Engineer: The target is a DUF3788 domain-containing protein from Prolixibacteraceae.

Target sequence: MFETEILQFNFIKTNSKIMETSFFTDLTKIPGNDDLKIAIGDFFPMWMEIRDFTFEKYQLAIEEWFVSVKKFGWCYRIKDKKRAIIYLSPRIGYFIVSMVFGQKATDQILVSDISDSIKTDLMNSKVYMEERVVRIDVHDKQLLPDIKKLVEIKIAN

Starting minibinder: MSRRERRREIRRIFRPFYDDDPYSQFLLELGFFDPEDEDFEEDLEELLERFQERLEEAGIDVPIEDLEYLVRYLIR

This is the structural model for those sequences.
Amino acid sequence: MFETEILQFNFIKTNSKIMETSFFTDLTKIPGNDDLKIAIGDFFPMWMEIRDFTFEKYQLAIEEWFVSVKKFGWCYRIKDKKRAIIYLSPRIGYFIVSMVFGQKATDQILVSDISDSIKTDLMNSKVYMEERVVRIDVHDKQLLPDIKKLVEIKIAN
Amino acid sequence: MSRRERRREIRRIFRPFYDDDPYSQFLLELGFFDPEDEDFEEDLEELLERFQERLEEAGIDVPIEDLEYLVRYLIR
């Protein structure tokens, strides 16, 4: 019962979220910080703190705005040569944090003091070759400590 | 091809770039897809092209038909 209902809820939730696109749909213009501040509003300082924290913990990383599927518009990531550490997707008045974790990192998240709602979403996400996607709709600044811990775990693995 | 054989092939295709940026981006984008969206087929075609391009940049040559089978399997 629990597993079936939660899987159906997450599947429905995931499908509903595919309809949202980046705030930035003009593919000829890479977003700037002023544009981002207008888009995500009060959450702009939190976005910048996540960015700065990530670079503090991994100084050789690079940041970039990118477009893959055109209709979804611009997305932002911080990566190294091999992999992305974190994805940030701007919305109207908030943003989405997405991260991909393997099983070793997932095990570390589960024994950490990260909030139970994030751990539950992680365990209910679909597993693709031992990878799980964490998606966090950032509507609450109190999420910042959890996101910082996720970044540390991602970098360590 | 049987379900078991298909799963084995999927594992074989993705094993070399596990934790690699092309795979992470593919998983992120797959999570945004809705198979019932009226634009789904156009969006899927574009996803497959971007994914194939990134795999080729990583030295992995996978026919587009195999990638399409994989993606349709994963989103069902």
């Amino acid at each position: 019962m629990f597993e079936t209902e939660i899987l159906q809820f997450n599947f429905i939730k995931t499908n509903s979220k595919i309809m949202e696109t980046s705030f930035f749909t003009d593919l000829t213009k890479i977003p700037g910080n002023d544009d981002l501040k207008i888009a995500i509003g009060d959450f702009f300082p939190m976005w910048m703190e996540i960015r700065d924290f990530t670079f503090e913990k991994y100084q050789l990383a690079i940041e970039e705005w990118f477009v893959s599927v055109k209709k979804f518009g611009w997305c932002y990531r911080i990566k190294d040569k091999k992999r992305a550490i974190i994805y940030l997707s701007p919305r109207i008045g908030y943003f989405i944090v997405s991260m991909v974790f393997g099983q070793k990192a997932t095990d570390q998240i589960l024994v950490s003091d990260i909030s139970d709602s994030i751990k539950t979403d992680l365990m209910n996400s679909k597993v693709y070759m031992e990878e799980r996607v964490v998606r966090i709709d950032v509507h609450d600044k109190q999420l910042l400590p959890d996101i910082k811990k996720l970044v540390e775990i991602k970098i360590a693995n | 091809m049987s379900r078991r054989e298909r799963r084995r092939e999927i594992r074989r295709i993705f094993r070399p770039f596990y934790d690699d940026d092309p795979y992470s981006q593919f998983l992120l984008e797959l999570g945004f897809f809705d198979p019932e969206d009226e634009d789904f087929e156009e969006d899927l075609e574009e996803l497959l092209e971007r994914f194939q391009e990134r795999l080729e940049e990583a030295g992995i040559d996978v026919p587009i038909e195999d990638l399409e089978y994989l993606v349709r399997y994963l989103i069902r």

Analyst: All structures and mutation effects here are inferred from computational predictions, not measured.

Engineer: The first mutant is Asp21→Met, Glu29→Lys and Asp37→Tyr. The original residues pair with target Arg77 and Lys79, hydrogen-bond to Ser68, and pair with Lys71, respectively. Does this sacrifice binding strength?

Analyst: Yes, predicted strength is sacrificed, and no reliable binding position emerges. Removing three acids beside a lysine-rich surface probably costs electrostatic attraction.

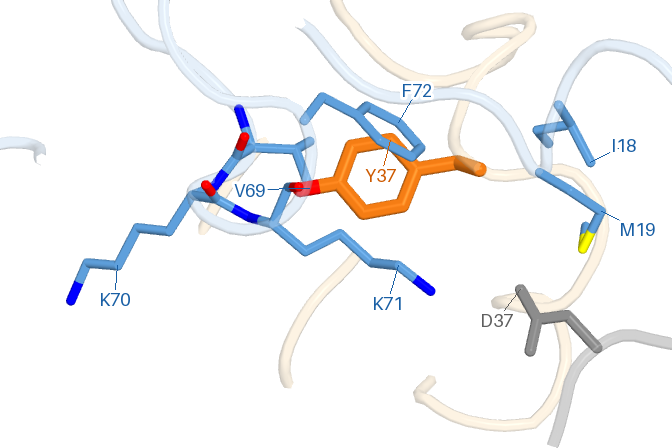
Asp37→Tyr overlaid on the earlier pose near target Met19 and Lys71, with the old side chain gray, the new orange and target residues blue. The close-ups each come from a single predicted structure, whose polar contacts are dashed; the text goes by what most predictions agree on, which may be fewer bonds.

Engineer: Take Asp21→Tyr with Asp39→Glu. Binder Asp21 pairs with target Arg77 and Lys79, and binder Asp39 with Lys71. Does this outperform the starting design?

Analyst: No, they are predicted to perform alike. Tyr21 lies against target Arg77, Lys79, Arg83 and Ala84 and hydrogen-bonds to Arg77, perhaps offsetting the lost salt bridges. Glu39 keeps its predecessor's pairing.

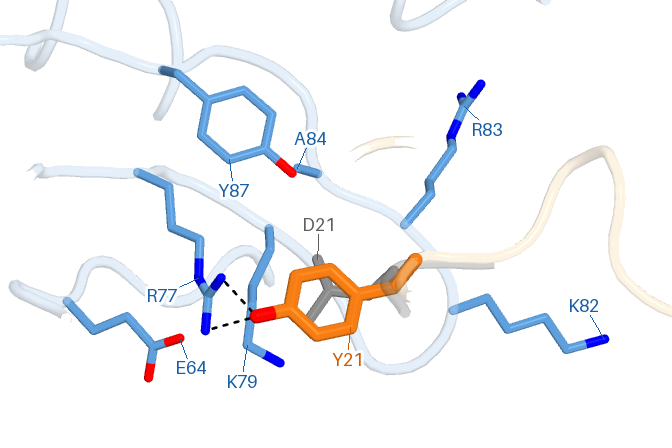
Asp21→Tyr among target Arg77, Lys79, Arg83 and Ala84.

Engineer: Will Ile10→Met, Phe33→His and Arg50→Ile let the binder engage more strongly? The originals touch target Met129, the Val69/Phe72 patch and Ser68, respectively.

Analyst: No, less strongly in the prediction, with the binder's placement uncertain. Polar histidine may suit that hydrophobic patch poorly, though any of the three could be responsible.

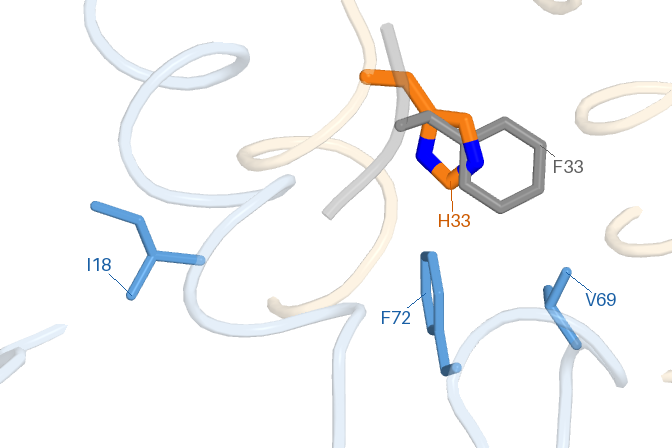
Phe33→His beside target Val69 and Phe72.

Engineer: In helix 3, Glu46→Met, Leu47→Tyr and Arg54→Ser replace a hydrogen bond to target Lys70's backbone, a glancing contact with Val69, and a positive charge near Arg77. Is strength sacrificed?

Analyst: Yes, computed binding weakens, without a dependable complex. Losing the bond or adding a bulky ring may outweigh any relief from repulsion.

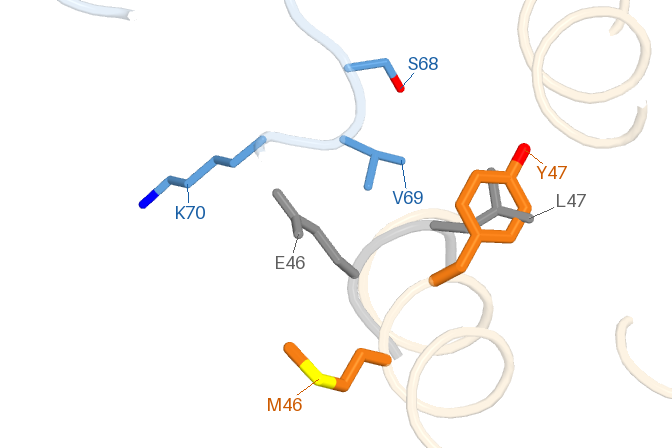
Glu46→Met and Leu47→Tyr beside target Ser68, Val69 and Lys70.

Engineer: Next come Tyr23→Lys, Asp37→Tyr and Asp39→Glu. The tyrosine touches target Tyr128, Met129 and Glu131, and both acids pair with Lys71. Does this outperform the start?

Analyst: No, it is predicted to underperform, and its docking is unresolved. Asp39→Glu is tolerated in an earlier mutant, so suspicion falls on the other two.

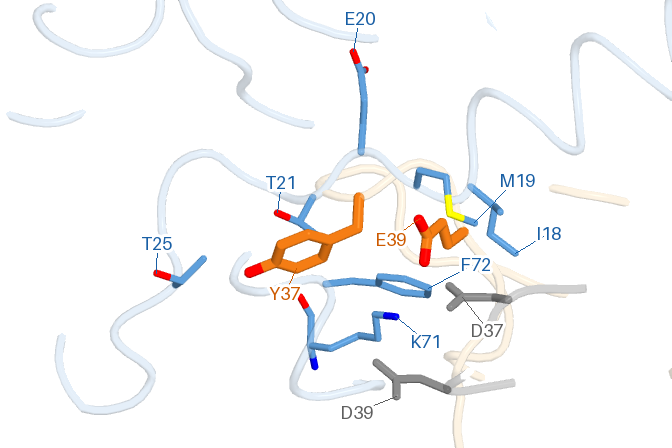
Asp37→Tyr and Asp39→Glu overlaid on the earlier pose near target Met19 and Lys71.

Engineer: Will Phe14→Tyr, Gln25→Asp and Arg50→Asn strengthen engagement? The phenylalanine touches target Met129, the glutamine hydrogen-bonds to Ser68 and Arg77, and the arginine touches Ser68.

Analyst: Yes, predicted engagement is stronger, making this the current lead. Asp25 forms a salt bridge with target Arg77 and hydrogen-bonds to Tyr87. Binder Tyr14 and Asn50 bond to the target backbone at Met129 and Ser68. Better charge matching plausibly helps, but no mutation is isolated.

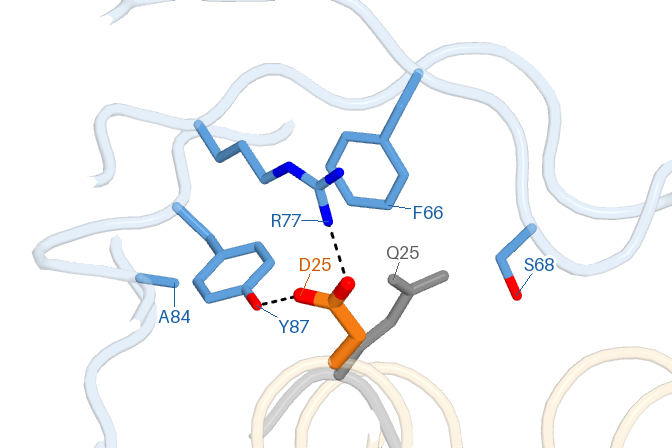
Gln25→Asp near target Ser68, Arg77 and Tyr87.

Engineer: On that lead, do Gly31→Val and Leu74→Ala sacrifice strength? The glycine grazes target Arg135, while the leucine touches Tyr128 and bonds through its backbone to Lys126.

Analyst: Yes, modelled strength drops. Val31 reaches target Tyr128 and Val133, and Ala74 still touches Tyr128, but the Lys126 bond disappears, as does binder Ile10's contact with Met129. Those losses may outweigh the added packing.

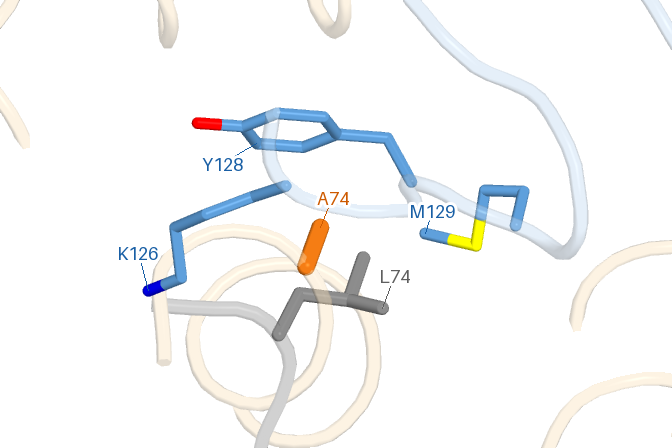
Leu74→Ala beside target Lys126, Tyr128 and Met129.

Engineer: Asp25→Gln reverts the partner of target Arg77, and Leu74→Asp replaces the leucine against target Tyr128. Does this outperform the current lead?

Analyst: No, it underperforms in the prediction and has no convincing placement. Glutamine cannot form the salt bridge, and aspartate probably suits an aromatic neighbour poorly.

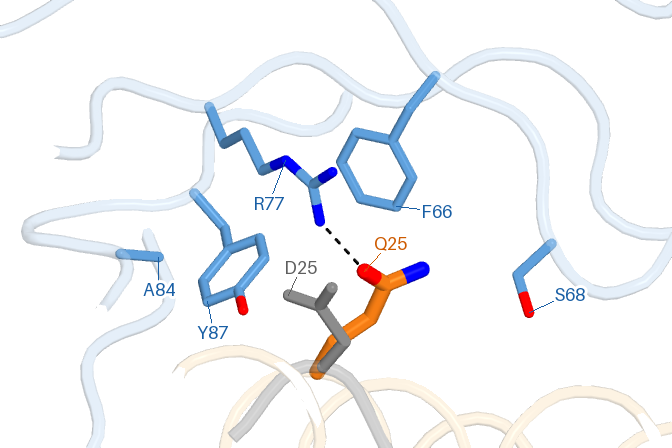
Asp25→Gln near target Phe66, Arg77 and Tyr87.

Engineer: Will Asp20→Leu and Asp21→Tyr let the binder engage more strongly? The first acid brushes target Lys82, and the second pairs with Lys79.

Analyst: Yes, far more strongly by prediction, and this becomes the current lead. Leu20 rests against target Lys82, while Tyr21 spreads across Arg77, Lys79, Lys82, Arg83 and Ala84. The long carbon chains of lysine and arginine probably provide a packing surface. Since Tyr21 brings no gain in the earlier mutant, the benefit may depend on Leu20 or the lead's other mutations.

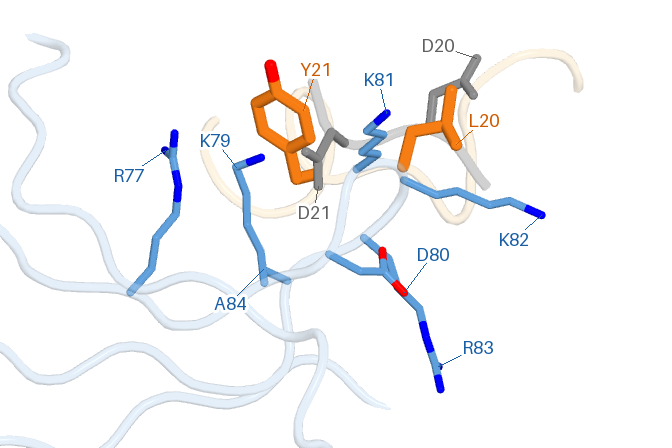
Asp20→Leu and Asp21→Tyr beside target Lys79, Lys82 and Arg83.

Engineer: Do Tyr23→Arg and Phe33→Ile sacrifice strength? The tyrosine now touches target Glu131, and the phenylalanine touches Val69 and Phe72.

Analyst: Yes, predicted strength falls sharply. Arg23 gains a salt bridge with target Glu131, but Ile33 loses Val69, as does binder Leu47. The new charge pair apparently cannot compensate for lost packing.

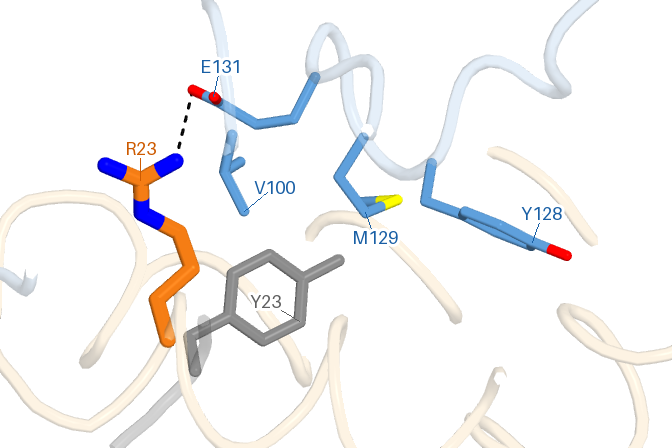
Tyr23→Arg near target Tyr128, Met129 and Glu131.

Engineer: Asp19→Leu replaces a salt bridge to target Lys82, and Tyr21→Phe alters the ring beside Arg77 and Lys79. Does this outperform the current lead?

Analyst: No, it is predicted to underperform badly. Leu19 only skims the target, while Phe21 keeps the tyrosine's contacts. That suggests the lost salt bridge matters, although the missing hydroxyl could too.

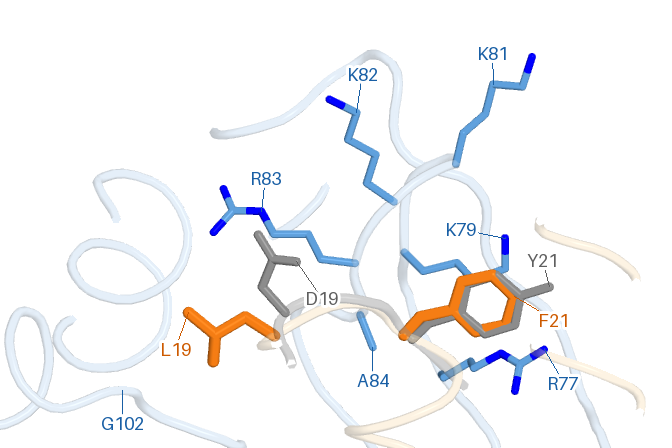
Asp19→Leu and Tyr21→Phe near target Lys79, Lys82 and Arg83.

Engineer: Will Leu20→Asp, Phe32→Asp and Glu46→Asp strengthen engagement? The leucine touches target Lys82, the phenylalanine Phe72 and Arg135, and the glutamate Val69 and Lys70's backbone.

Analyst: No, computed engagement is much weaker. Asp20 and Asp32 form salt bridges with target Lys82 and Arg135, but the shorter Asp46 loses steady contact. Reach and nonpolar packing may matter more than extra charge pairs.

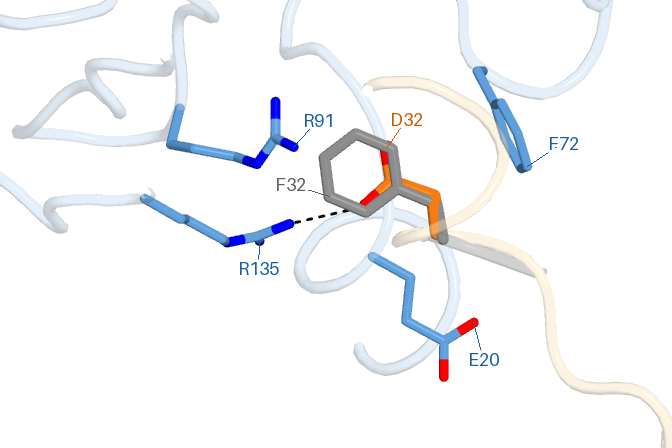
Phe32→Asp near target Glu20, Phe72 and Arg135.

Engineer: Do Asp25→Ser, Phe33→Lys and Leu47→Ser sacrifice strength? The acid bonds to target Arg77 and Tyr87, and both hydrophobic residues touch Val69.

Analyst: Yes, the predicted loss is large, with no trustworthy binding arrangement. Removing a salt bridge and hydrophobic cover together probably undermines two parts of the interface.

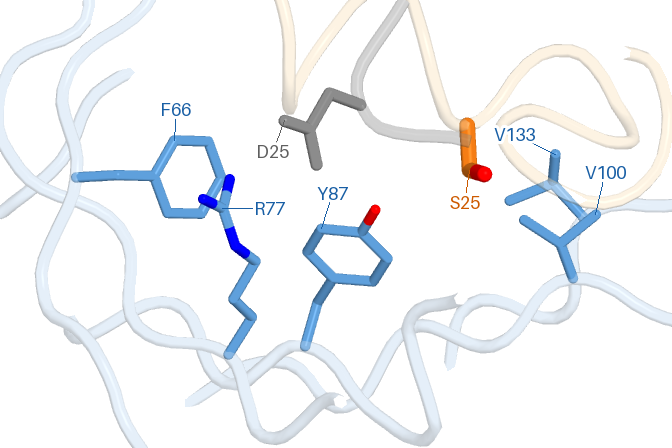
Asp25→Ser overlaid on the earlier pose near target Arg77 and Tyr87.

Engineer: Consider Leu28→Ile, Phe32→Ser and Asp39→Glu. The leucine touches target Tyr87, the phenylalanine touches Phe72 and Arg135, and the acid now only grazes Lys71. Does this outperform the current lead?

Analyst: Yes, it is predicted to outperform, and all three carry forward. Ile28 contacts target Tyr87, Ser98, Val100 and Val133, suggesting its branching fits better. Ser32 hydrogen-bonds to target Glu20, and the longer Glu39 pairs with Lys71. Their contributions cannot be separated.

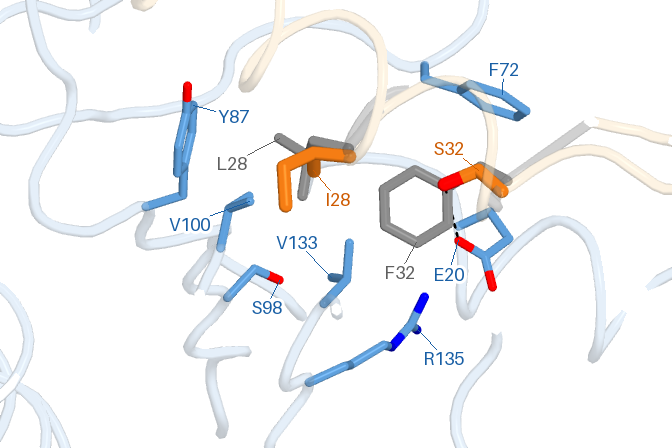
Leu28→Ile and Phe32→Ser near target Glu20, Tyr87, Val100 and Val133.

Engineer: Will Arg11→Lys and Arg54→Gln let the binder engage more strongly? The first arginine pairs with target Glu130, and the second contacts Phe66 and Val67's backbone.

Analyst: No, about as strongly in the prediction, so the current lead stays. Lys11 merely brushes target Met129 and Gln54 has no lasting contact, suggesting those arginine interactions are dispensable.

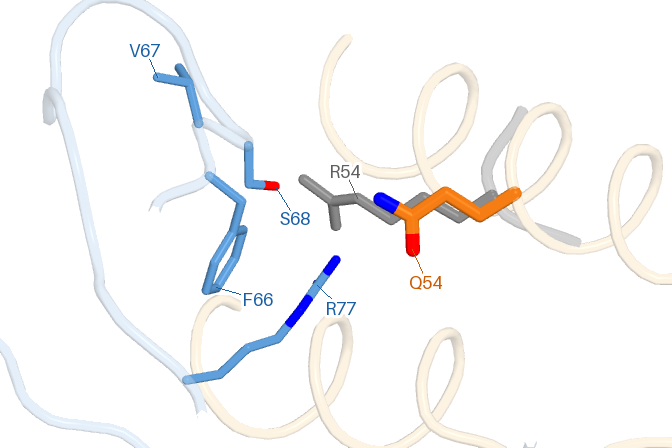
Arg54→Gln near target Phe66 and Val67.

Engineer: Do Leu20→Lys, Glu29→Leu and Leu47→Ile sacrifice strength? The originals contact target Lys82, Ser68 and Val69, respectively.

Analyst: Yes, modelled strength falls steeply. Lys20 hardly meets target Lys82, possibly through repulsion. Leu29 touches Ser68 without the hydrogen bond, while Ile47 keeps its contact, so the first two look likelier causes.

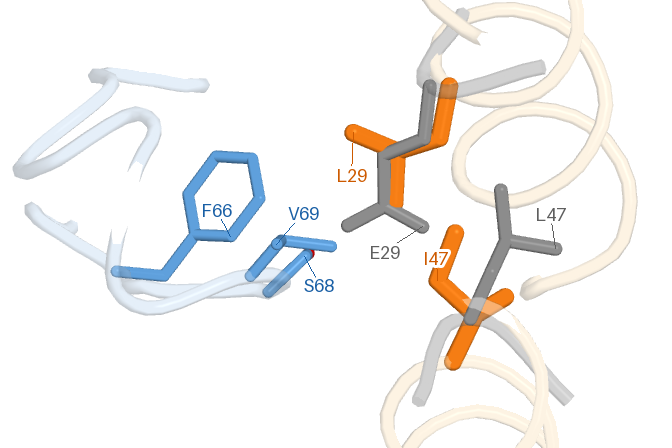
Glu29→Leu and Leu47→Ile beside target Ser68 and Val69.

Engineer: Take Leu27→Phe, Glu29→Asn and Phe33→Tyr. The leucine touches target Tyr128 and Glu131, the glutamate Ser68, and the phenylalanine Val69 and Phe72. Does this outperform the current lead?

Analyst: No, predicted binding is far weaker. Phe27 adds target Val100 and Asn29 keeps the Ser68 bond, but Tyr33 loses Val69 and binder Tyr14 loses Glu131. The added bulk may disturb the fit.

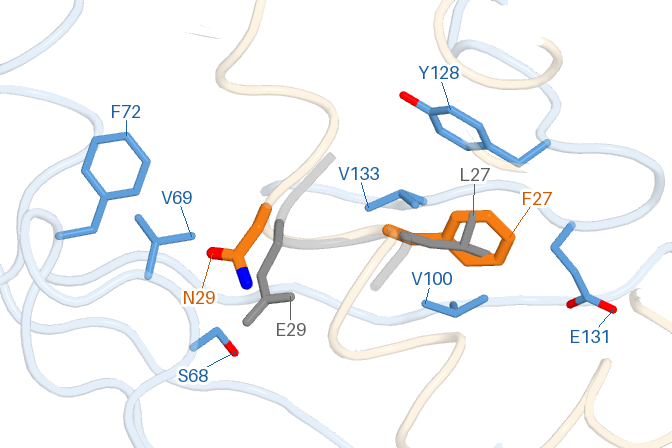
Leu27→Phe and Glu29→Asn near target Ser68, Val100 and Tyr128.

Engineer: Which design is best overall?

Analyst: The current lead, carrying Phe14→Tyr, Asp20→Leu, Asp21→Tyr, Gln25→Asp, Leu28→Ile, Phe32→Ser, Asp39→Glu and Arg50→Asn. It is predicted to bind far better than the start, with a confidently modelled interface.

Final sequence: MSRRERRREIRRIYRPFYDLYPYSDFLIELGSFDPEDEEFEEDLEELLENFQERLEEAGIDVPIEDLEYLVRYLIR

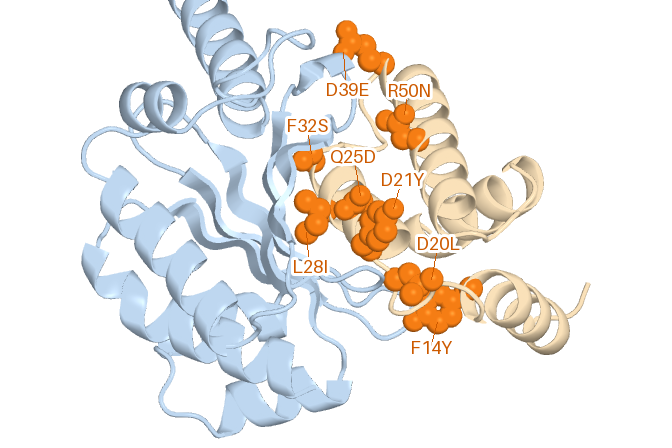
The final complex, with the target pale blue, the binder pale orange and side chains that differ from the start as orange spheres.

Engineer: What does this target want from a binder?

Analyst: The mutations come in groups, so individual preferences are inferences. Around binder helix 2, the predictions favor Leu20 and Tyr21 against the target's basic stretch from Arg77 to Arg83, with an acid kept at binder position 19. They favor Asp25 facing target Arg77 and Tyr87, and a branched hydrophobic residue at 28 against target Val100 and Val133.

Elsewhere, they favor binder Phe33 over target Val69 and Phe72, binder Leu74 against target Tyr128, and binder tyrosines at 14 and 23 beside target Glu131. Glutamates at binder positions 29, 39 and 46 reach target Ser68, Lys71 and Lys70's backbone, and a small polar residue is accommodated at binder position 32. The predictions disfavor stripping or shortening those acids, uncovering target Val69, and trading packing residues for charged ones, even where a new salt bridge forms.